# Minibinder design review: HpcH/HpaI aldolase/citrate lyase domain

The target was a bacterial HpcH/HpaI aldolase/citrate lyase domain-containing protein.

Target sequence: MELRPNRVKRKLAAGENAIVVSGLVHADAIDAFGPIGADGIWLEGEHGGVDAAELGNLTRACDIWGMTSVARINANDQGLIYRTLDRGAQGIVVPHVNNRSEVQNVIAGGKFPPIGKRGYFPSRQSYGVNDFYEQANNETLLVV

Starting binder: SARDRRLYRVRVTFKLRHDGVASEPAEMDFYAIARSPADAAADVREFFVRNVFFMGKGEPDFVSSRVV

Co-folded model of the target and the binder:
Amino acid sequence: MELRPNRVKRKLAAGENAIVVSGLVHADAIDAFGPIGADGIWLEGEHGGVDAAELGNLTRACDIWGMTSVARINANDQGLIYRTLDRGAQGIVVPHVNNRSEVQNVIAGGKFPPIGKRGYFPSRQSYGVNDFYEQANNETLLVV
Amino acid sequence: SARDRRLYRVRVTFKLRHDGVASEPAEMDFYAIARSPADAAADVREFFVRNVFFMGKGEPDFVSSRVV
Repeated sequence: MELRPNRVKRKLAAGENAIVVSGLVHADAIDAFGPIGADGIWLEGEHGGVDAAELGNLTRACDIWGMTSVARINANDQGLIYRTLDRGAQGIVVPHVNNRSEVQNVIAGGKFPPIGKRGYFPSRQSYGVNDFYEQANNETLLVV
Repeated sequence: SARDRRLYRVRVTFKLRHDGVASEPAEMDFYAIARSPADAAADVREFFVRNVFFMGKGEPDFVSSRVV
């Protein structure tokens, strides 16, 4: 079984622009944007918002419609990065990254060896996926 | 190339029309990954005008889109 594709990342690789809709906090609202052709959903998870349990439901709604879930976090923290990915996010936006060392820290948290240092935790993305480390490294979008 | 693209936050300003009466301006933010701010704003405008509607809440009248 192949890992679920990252629509935004694949459109960018094909030379296309991508549109990510923000301001949605309920799975029902996310469902409305699936049929109309949004590429991704911006999940603002830092204030009054999505915790790990809620994040899983929102990313599941994105997955149903083949939309990329793009989660904004508020710190360049490797643990926060991979825990967010473990809840099904396909993209991570890390603010205030200004130099090579800070970029390398994002990569370390967001990519599996040999590219980064992301630790494995079994989650719905990995179930039934052969070569999960390689496929996840190919699909995961890190934005700085 | 695909590597020339950047993430832009694009703010759409619009009004909702109920029975011919326009609301106060409202805003909605989009993120676009595009080659330039101008492309991002244009892409978001086209997406909004063609695809975004608020069932039972009025018709959206596009006012502007701008990178913020």

All structures and outcomes described here were computed, not measured in an experiment.

## Round 1

Four binder mutations came together: Arg5 to Glu, Ile33 to Arg, Val44 to Ile and Val52 to Tyr. Arg5, in a loop, hydrogen-bonded to the target's Asn17 and the backbone of Gly15 and Glu16. Ile33, in the second strand, lay against target Leu12 and paired backbones with Ala18. Val44 and Val52 only grazed target Ile19 and Phe33, respectively.

The set was predicted to impair binding relative to the starting design, and gave no reliable pose. Reversing one charge and placing another beside a leucine were plausible causes, though neither was isolated.

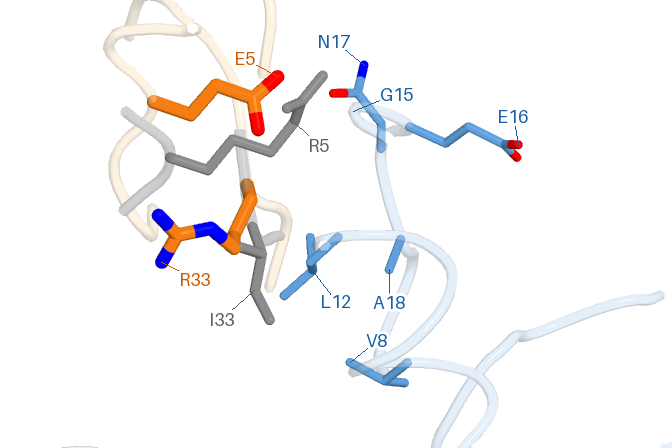
Arg5 to Glu and Ile33 to Arg near target Leu12 and Gly15 through Ala18, with old side chains gray, new ones orange and target residues blue. In every panel, a dashed line is a polar contact in that particular model; a bond that most other predictions lack is treated as absent in the text.

## Round 2

Binder Asp29, a second-strand residue whose backbone hydrogen-bonded to target Ser22, was mutated to His.

The change was predicted to be neutral, and the starting design remained the current lead. His29 lost the backbone pairing but kept another hydrogen bond from its main chain to Ser22, suggesting that the acidic side chain mattered little.

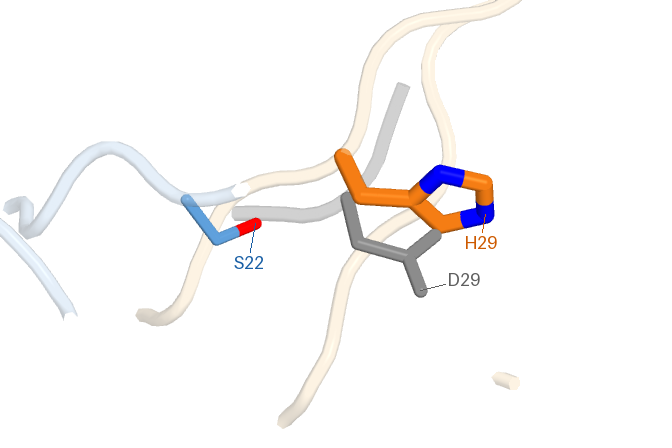
Asp29 to His beside target Ser22.

## Round 3

Met28 to Ile altered a second-strand binder residue that rested against the target's Phe33.

Predicted affinity fell, and the model could not place the variant with confidence. Isoleucine is also hydrophobic, but it branches near the backbone and may have lacked the reach and flexibility to meet the ring.

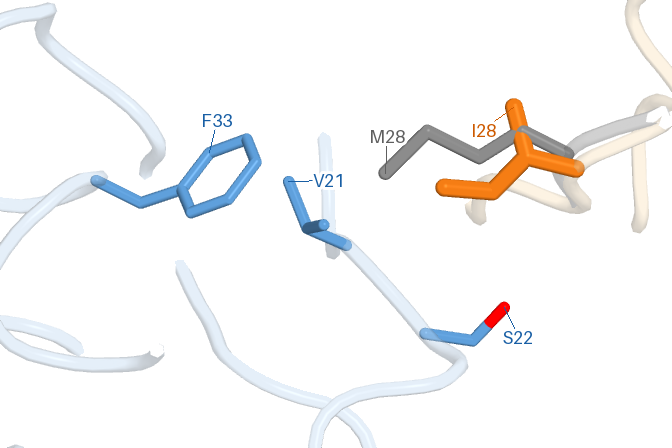
Met28 to Ile near target Val21, Ser22 and Phe33, with the variant laid onto the earlier pose.

## Round 4

Binder Arg5 to Met replaced the side chain that hydrogen-bonded to the target's Gly15–Asn17 loop.

The variant was a poorer predicted binder, with no dependable pose. Methionine offers a long chain but no hydrogen-bond donors, so arginine's charged tip was probably what the loop needed.

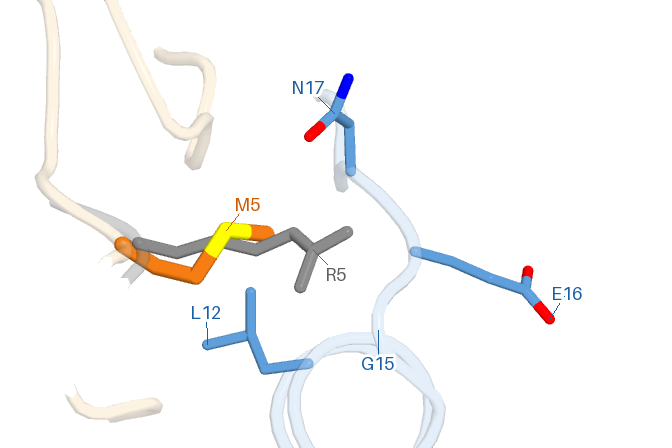
Arg5 to Met near target Leu12, Gly15, Glu16 and Asn17.

## Round 5

Binder Met28, the partner of target Phe33, became Glu.

This mutation was predicted to weaken binding and left the pose uncertain. A carboxylate probably made a poor neighbor for the nonpolar ring. Together with round 3, this suggested that both shape and hydrophobicity counted.

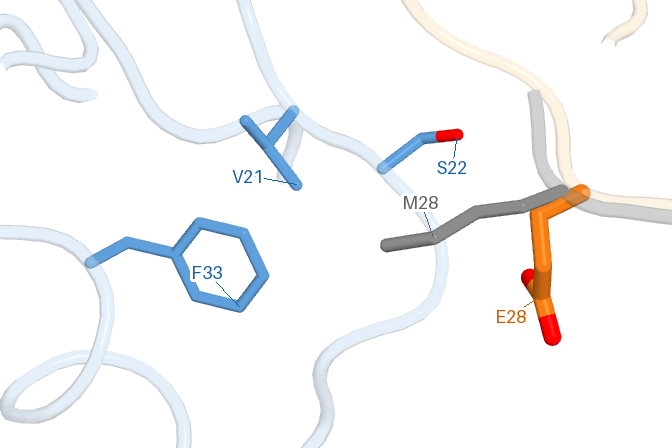
Met28 to Glu near target Val21, Ser22 and Phe33, with the variant superimposed on the earlier pose.

## Round 6

The binder received Met28 to Gly, Tyr31 to Phe, Ala32 to Met and Val44 to His. Met28 met target Phe33, while Tyr31 paired backbones with target Val20 and leaned on Ser22 and Trp42. Ala32 brushed target Ala18 and Ile19, and Val44 brushed Ile19.

The combination was predicted to be deleterious, and no trustworthy pose emerged. Removing the Met28 side chain may have been enough, but the other mutations could also have contributed.

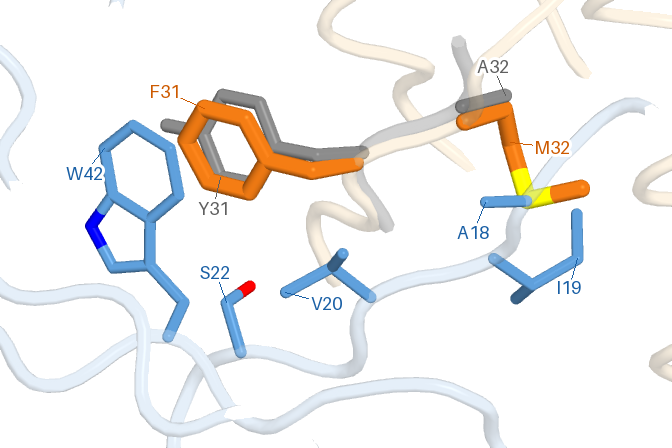
Tyr31 to Phe and Ala32 to Met near target Ala18 through Val20, Ser22 and Trp42, with the variant laid onto the earlier pose.

## Round 7

Arg5 to Tyr put an aromatic residue where the binder engaged target Gly15, Glu16 and Asn17.

Predicted affinity fell, and the binder had no well-defined placement. Tyrosine's hydroxyl, on a rigid ring, apparently could not replace the multiple donors and positive charge of arginine.

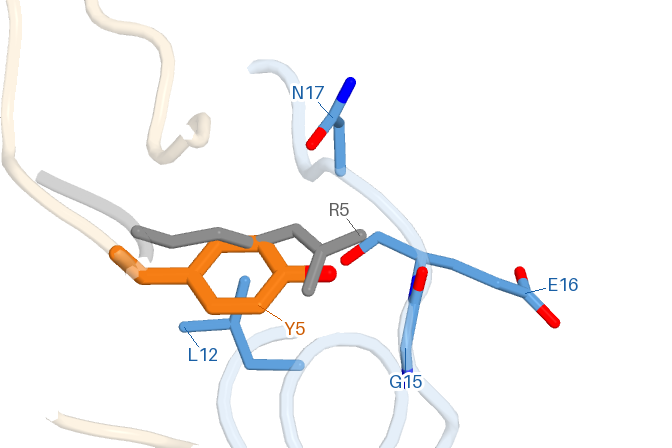
Arg5 to Tyr near target Leu12, Gly15, Glu16 and Asn17.

## Round 8

Asp43, in the binder's helix, touched and hydrogen-bonded to target Asn17. It was mutated to Gln.

Predicted affinity was essentially unchanged, and the current lead stayed. Gln43 made no consistent target contact and the binder adopted a different pose, so the result said little about the original hydrogen bond.

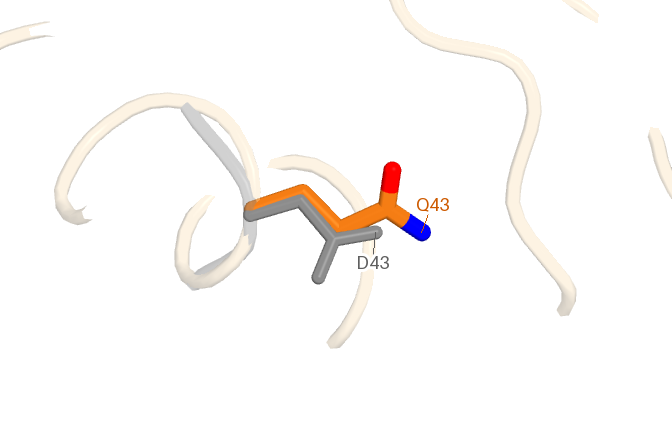
Asp43 to Gln, with the old binder laid onto the new pose and no target residue close enough to draw.

## Round 9

This round combined binder Phe30 to Tyr, Tyr31 to Trp, Val44 to Ile and Phe47 to Tyr. Phe30 contacted target Val21, Tyr31 met Val20, Ser22 and Trp42, and Val44 skimmed Ile19. From the helix, Phe47 nestled against target Ile19, Ile36, Gly37 and Ala38.

Binding was predicted to weaken, and the pose became unreliable. Every mutation added bulk, and two brought hydroxyls to nonpolar surfaces. Crowding or buried polar groups could have been responsible.

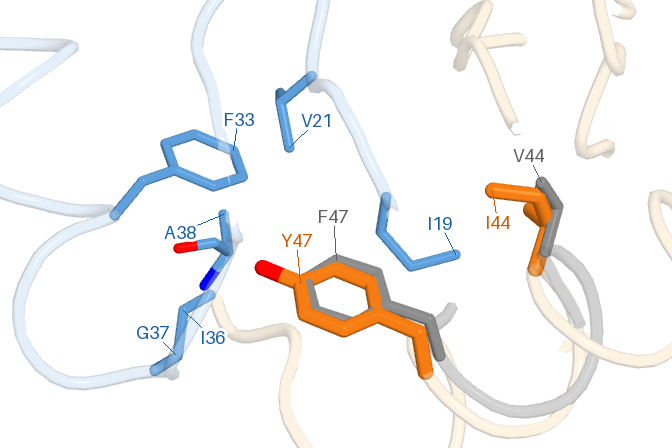
Phe47 to Tyr and Val44 to Ile near target Ile19, Val21, Phe33 and Ile36 through Ala38.

## Round 10

Binder Asp43 to Ala shortened the helix residue that hydrogen-bonded to target Asn17.

Predicted affinity rose sharply, and this variant became the current lead. Ala43 only lightly touched target Asn17 and Ile19, while binder Asp39 gained a hydrogen bond to Asn17. Since glutamine had not helped, losing the charge seemed insufficient. The small side chain may have let the helix settle with Asp39 as a better partner.

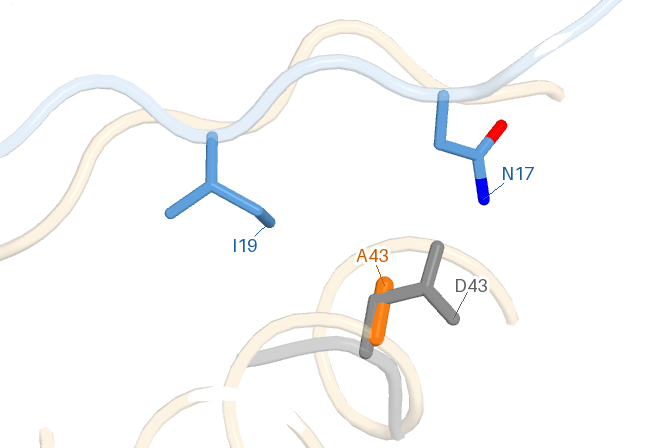
Asp43 to Ala beside target Asn17 and Ile19.

## Round 11

The binder mutations were Leu7 to Gln, Arg35 to Gly, Asp39 to Glu and Phe53 to Asp. Leu7, in the first strand, contacted target Trp42 and Val143, and Asp39 bonded to Asn17. Among the loop residues, Arg35 grazed target Gly15 and Asn17, and Phe53 lay against Ile36.

This set was predicted to be strongly deleterious and yielded no credible pose. Making two hydrophobic contacts polar was a likely cost, as was lengthening Asp39, but their effects could not be separated.

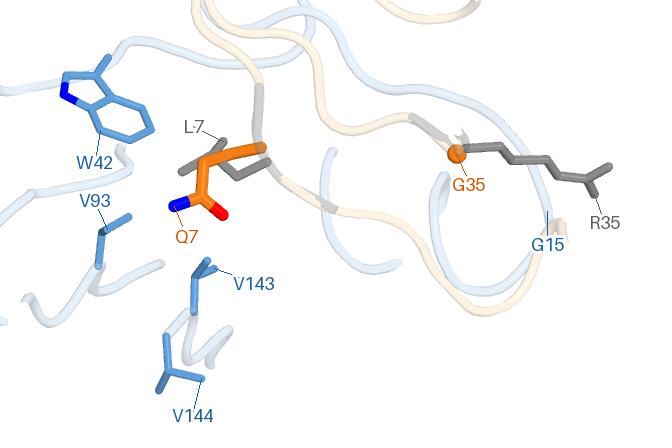
Leu7 to Gln and Arg35 to Gly near target Gly15, Trp42, Val93, Val143 and Val144.

## Round 12

Binder Ile33, which touched target Leu12 and paired backbones with Ala18, was changed to Phe.

The result was a much better predicted binder and was carried forward as the current lead. The new residue kept the backbone pairing and contacted target Val8, Leu12, Ala18, Val20 and Val143. Its ring appeared to fill a hydrophobic pocket that isoleucine had only partly occupied.

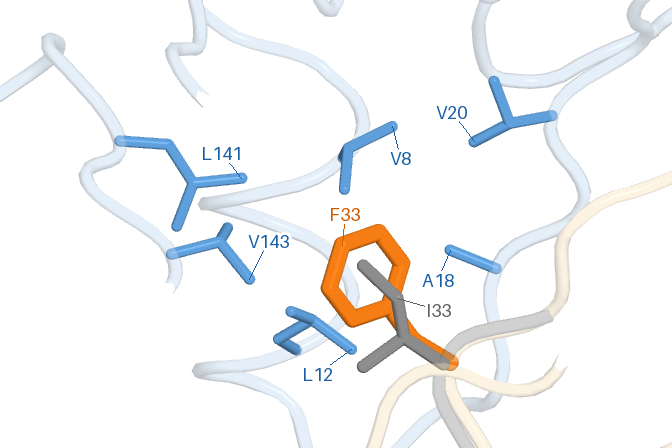
Ile33 to Phe among target Val8, Leu12, Ala18, Val20, Leu141 and Val143.

## Round 13

Arg3 to Asn changed a binder loop residue with no persistent target contact.

The mutation was predicted to be neutral and was not kept. Asn3 also made no lasting contact, consistent with a position outside the interface.

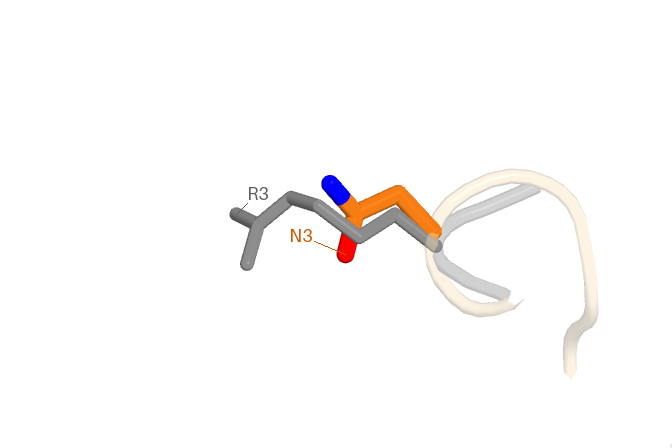
Arg3 to Asn, with no target residue close enough to draw.

## Round 14

Binder Phe33, seated among target Val8, Leu12, Ala18, Val20 and Val143, was mutated to Val.

Predicted affinity fell steeply. The pose changed, and Val33 had no stable contact with the target. Valine, smaller even than isoleucine, was probably too short to anchor the strand in the pocket.

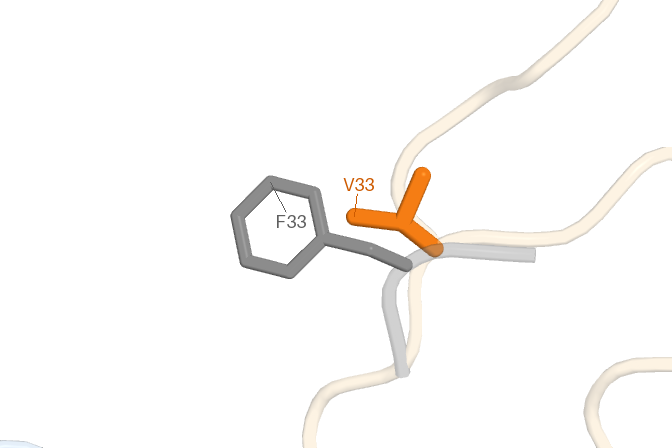
Phe33 to Val, with the old binder laid onto the new pose and no target residue within drawing range.

## Round 15

Ala2 to Asn, Arg35 to Leu, Asn51 to Arg and Glu59 to Thr entered the binder together. Ala2 and Arg35 made glancing contact with target Leu12 and Asn17, respectively. Asn51, in the helix, touched target Ile36, while Glu59, in the third strand, had no regular partner.

The set was predicted to improve binding, and all four mutations passed into the current lead. Arg51 stayed against target Ile36 and added a hydrogen bond to its backbone. Leu35 still only brushed Asn17, and Asn2 and Thr59 made no sustained contact. Arginine's longer reach was the most visible explanation, but it was never tested alone.

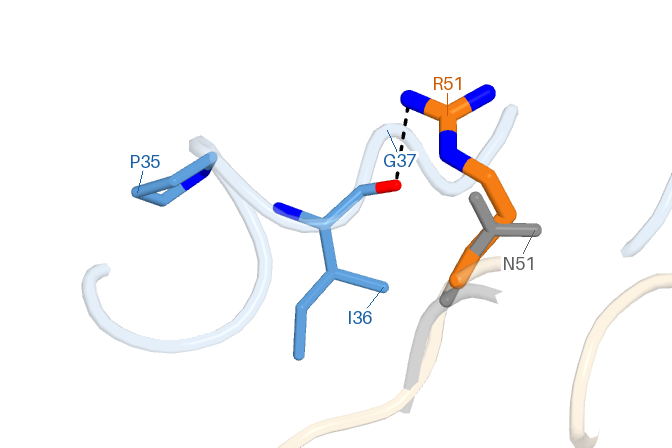
Asn51 to Arg beside target Pro35, Ile36 and Gly37.

## Round 16

Four mutations lay along the binder's second strand: Met28 to Asn, Asp29 to Glu, Tyr31 to Trp and Ala34 to Tyr. Met28 contacted target Phe33, Asp29 bonded to Ser22, Tyr31 met Val20, Ser22 and Trp42, and Ala34 grazed Asn17.

Together they were predicted to weaken binding severely and were not retained. Asn28 traded the contact with target Phe33 for a hydrogen bond to the Ser22 backbone. Glu29 and Trp31 preserved the strand pairing, although Trp31 no longer touched Ser22. Tyr34 pressed against target Asn17, which lost its packing with binder Arg5 and its bond to Asp39. Binder Arg9 also came near the like-charged target Arg72. Intact backbone pairing apparently could not offset these changes, though no single mutation could be blamed.

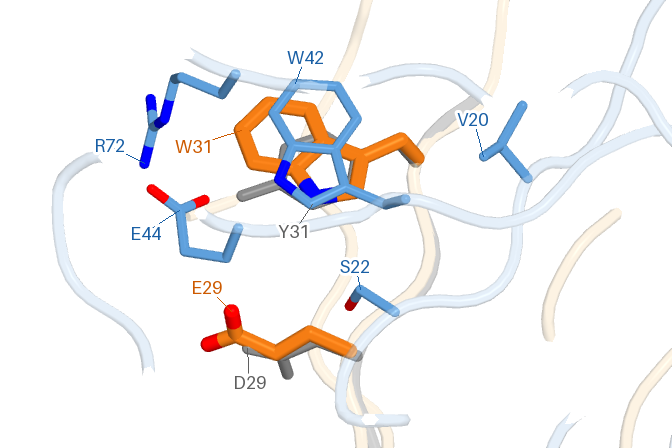
Tyr31 to Trp and Asp29 to Glu near target Val20, Ser22, Trp42, Glu44 and Arg72.

## The final design

The best design came from round 15 and carried Ala2 to Asn, Ile33 to Phe, Arg35 to Leu, Asp43 to Ala, Asn51 to Arg and Glu59 to Thr. It was a far better predicted binder than the start, with a confidently modelled interface.

Final binder: SNRDRRLYRVRVTFKLRHDGVASEPAEMDFYAFALSPADAAAAVREFFVRRVFFMGKGTPDFVSSRVV

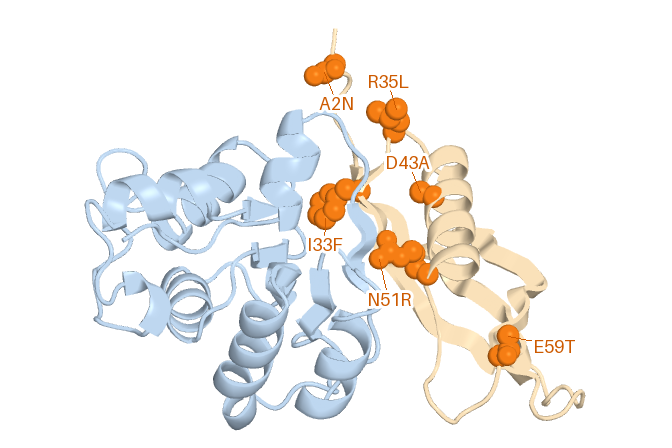
The final complex, with the target pale blue, the binder pale orange and side chains that differ from the start as orange spheres.

## What the predictions favored

The predictions favored a binder strand paired with target Ala18, Val20 and Ser22 and supported by hydrophobic side chains. Binder position 33 did best with a large aromatic residue in the pocket around target Val8, Leu12 and Val143, and position 28 with flexible methionine against target Phe33. Binder Leu7 and Tyr31 covered target Trp42, Phe30 met Val21, and Phe47 and Phe53 met the Ile36 region, although these five were only mutated in groups.

Around the target's Gly15–Asn17 loop, the preferred arrangement was binder Arg5 as a hydrogen-bond donor, Asp39 bonded to Asn17 and a small alanine at position 43. Binder Arg51, reaching the target's Ile36 backbone, was a plausible further asset, while positions 3 and 29 tolerated the substitutions tried alone.

The predictions argued against replacing binder Arg5, putting a branched or charged residue at position 28, or shrinking position 33. More tentatively, they disfavored making hydrophobic contacts polar, crowding target Asn17 and bringing positive charge near target Arg72.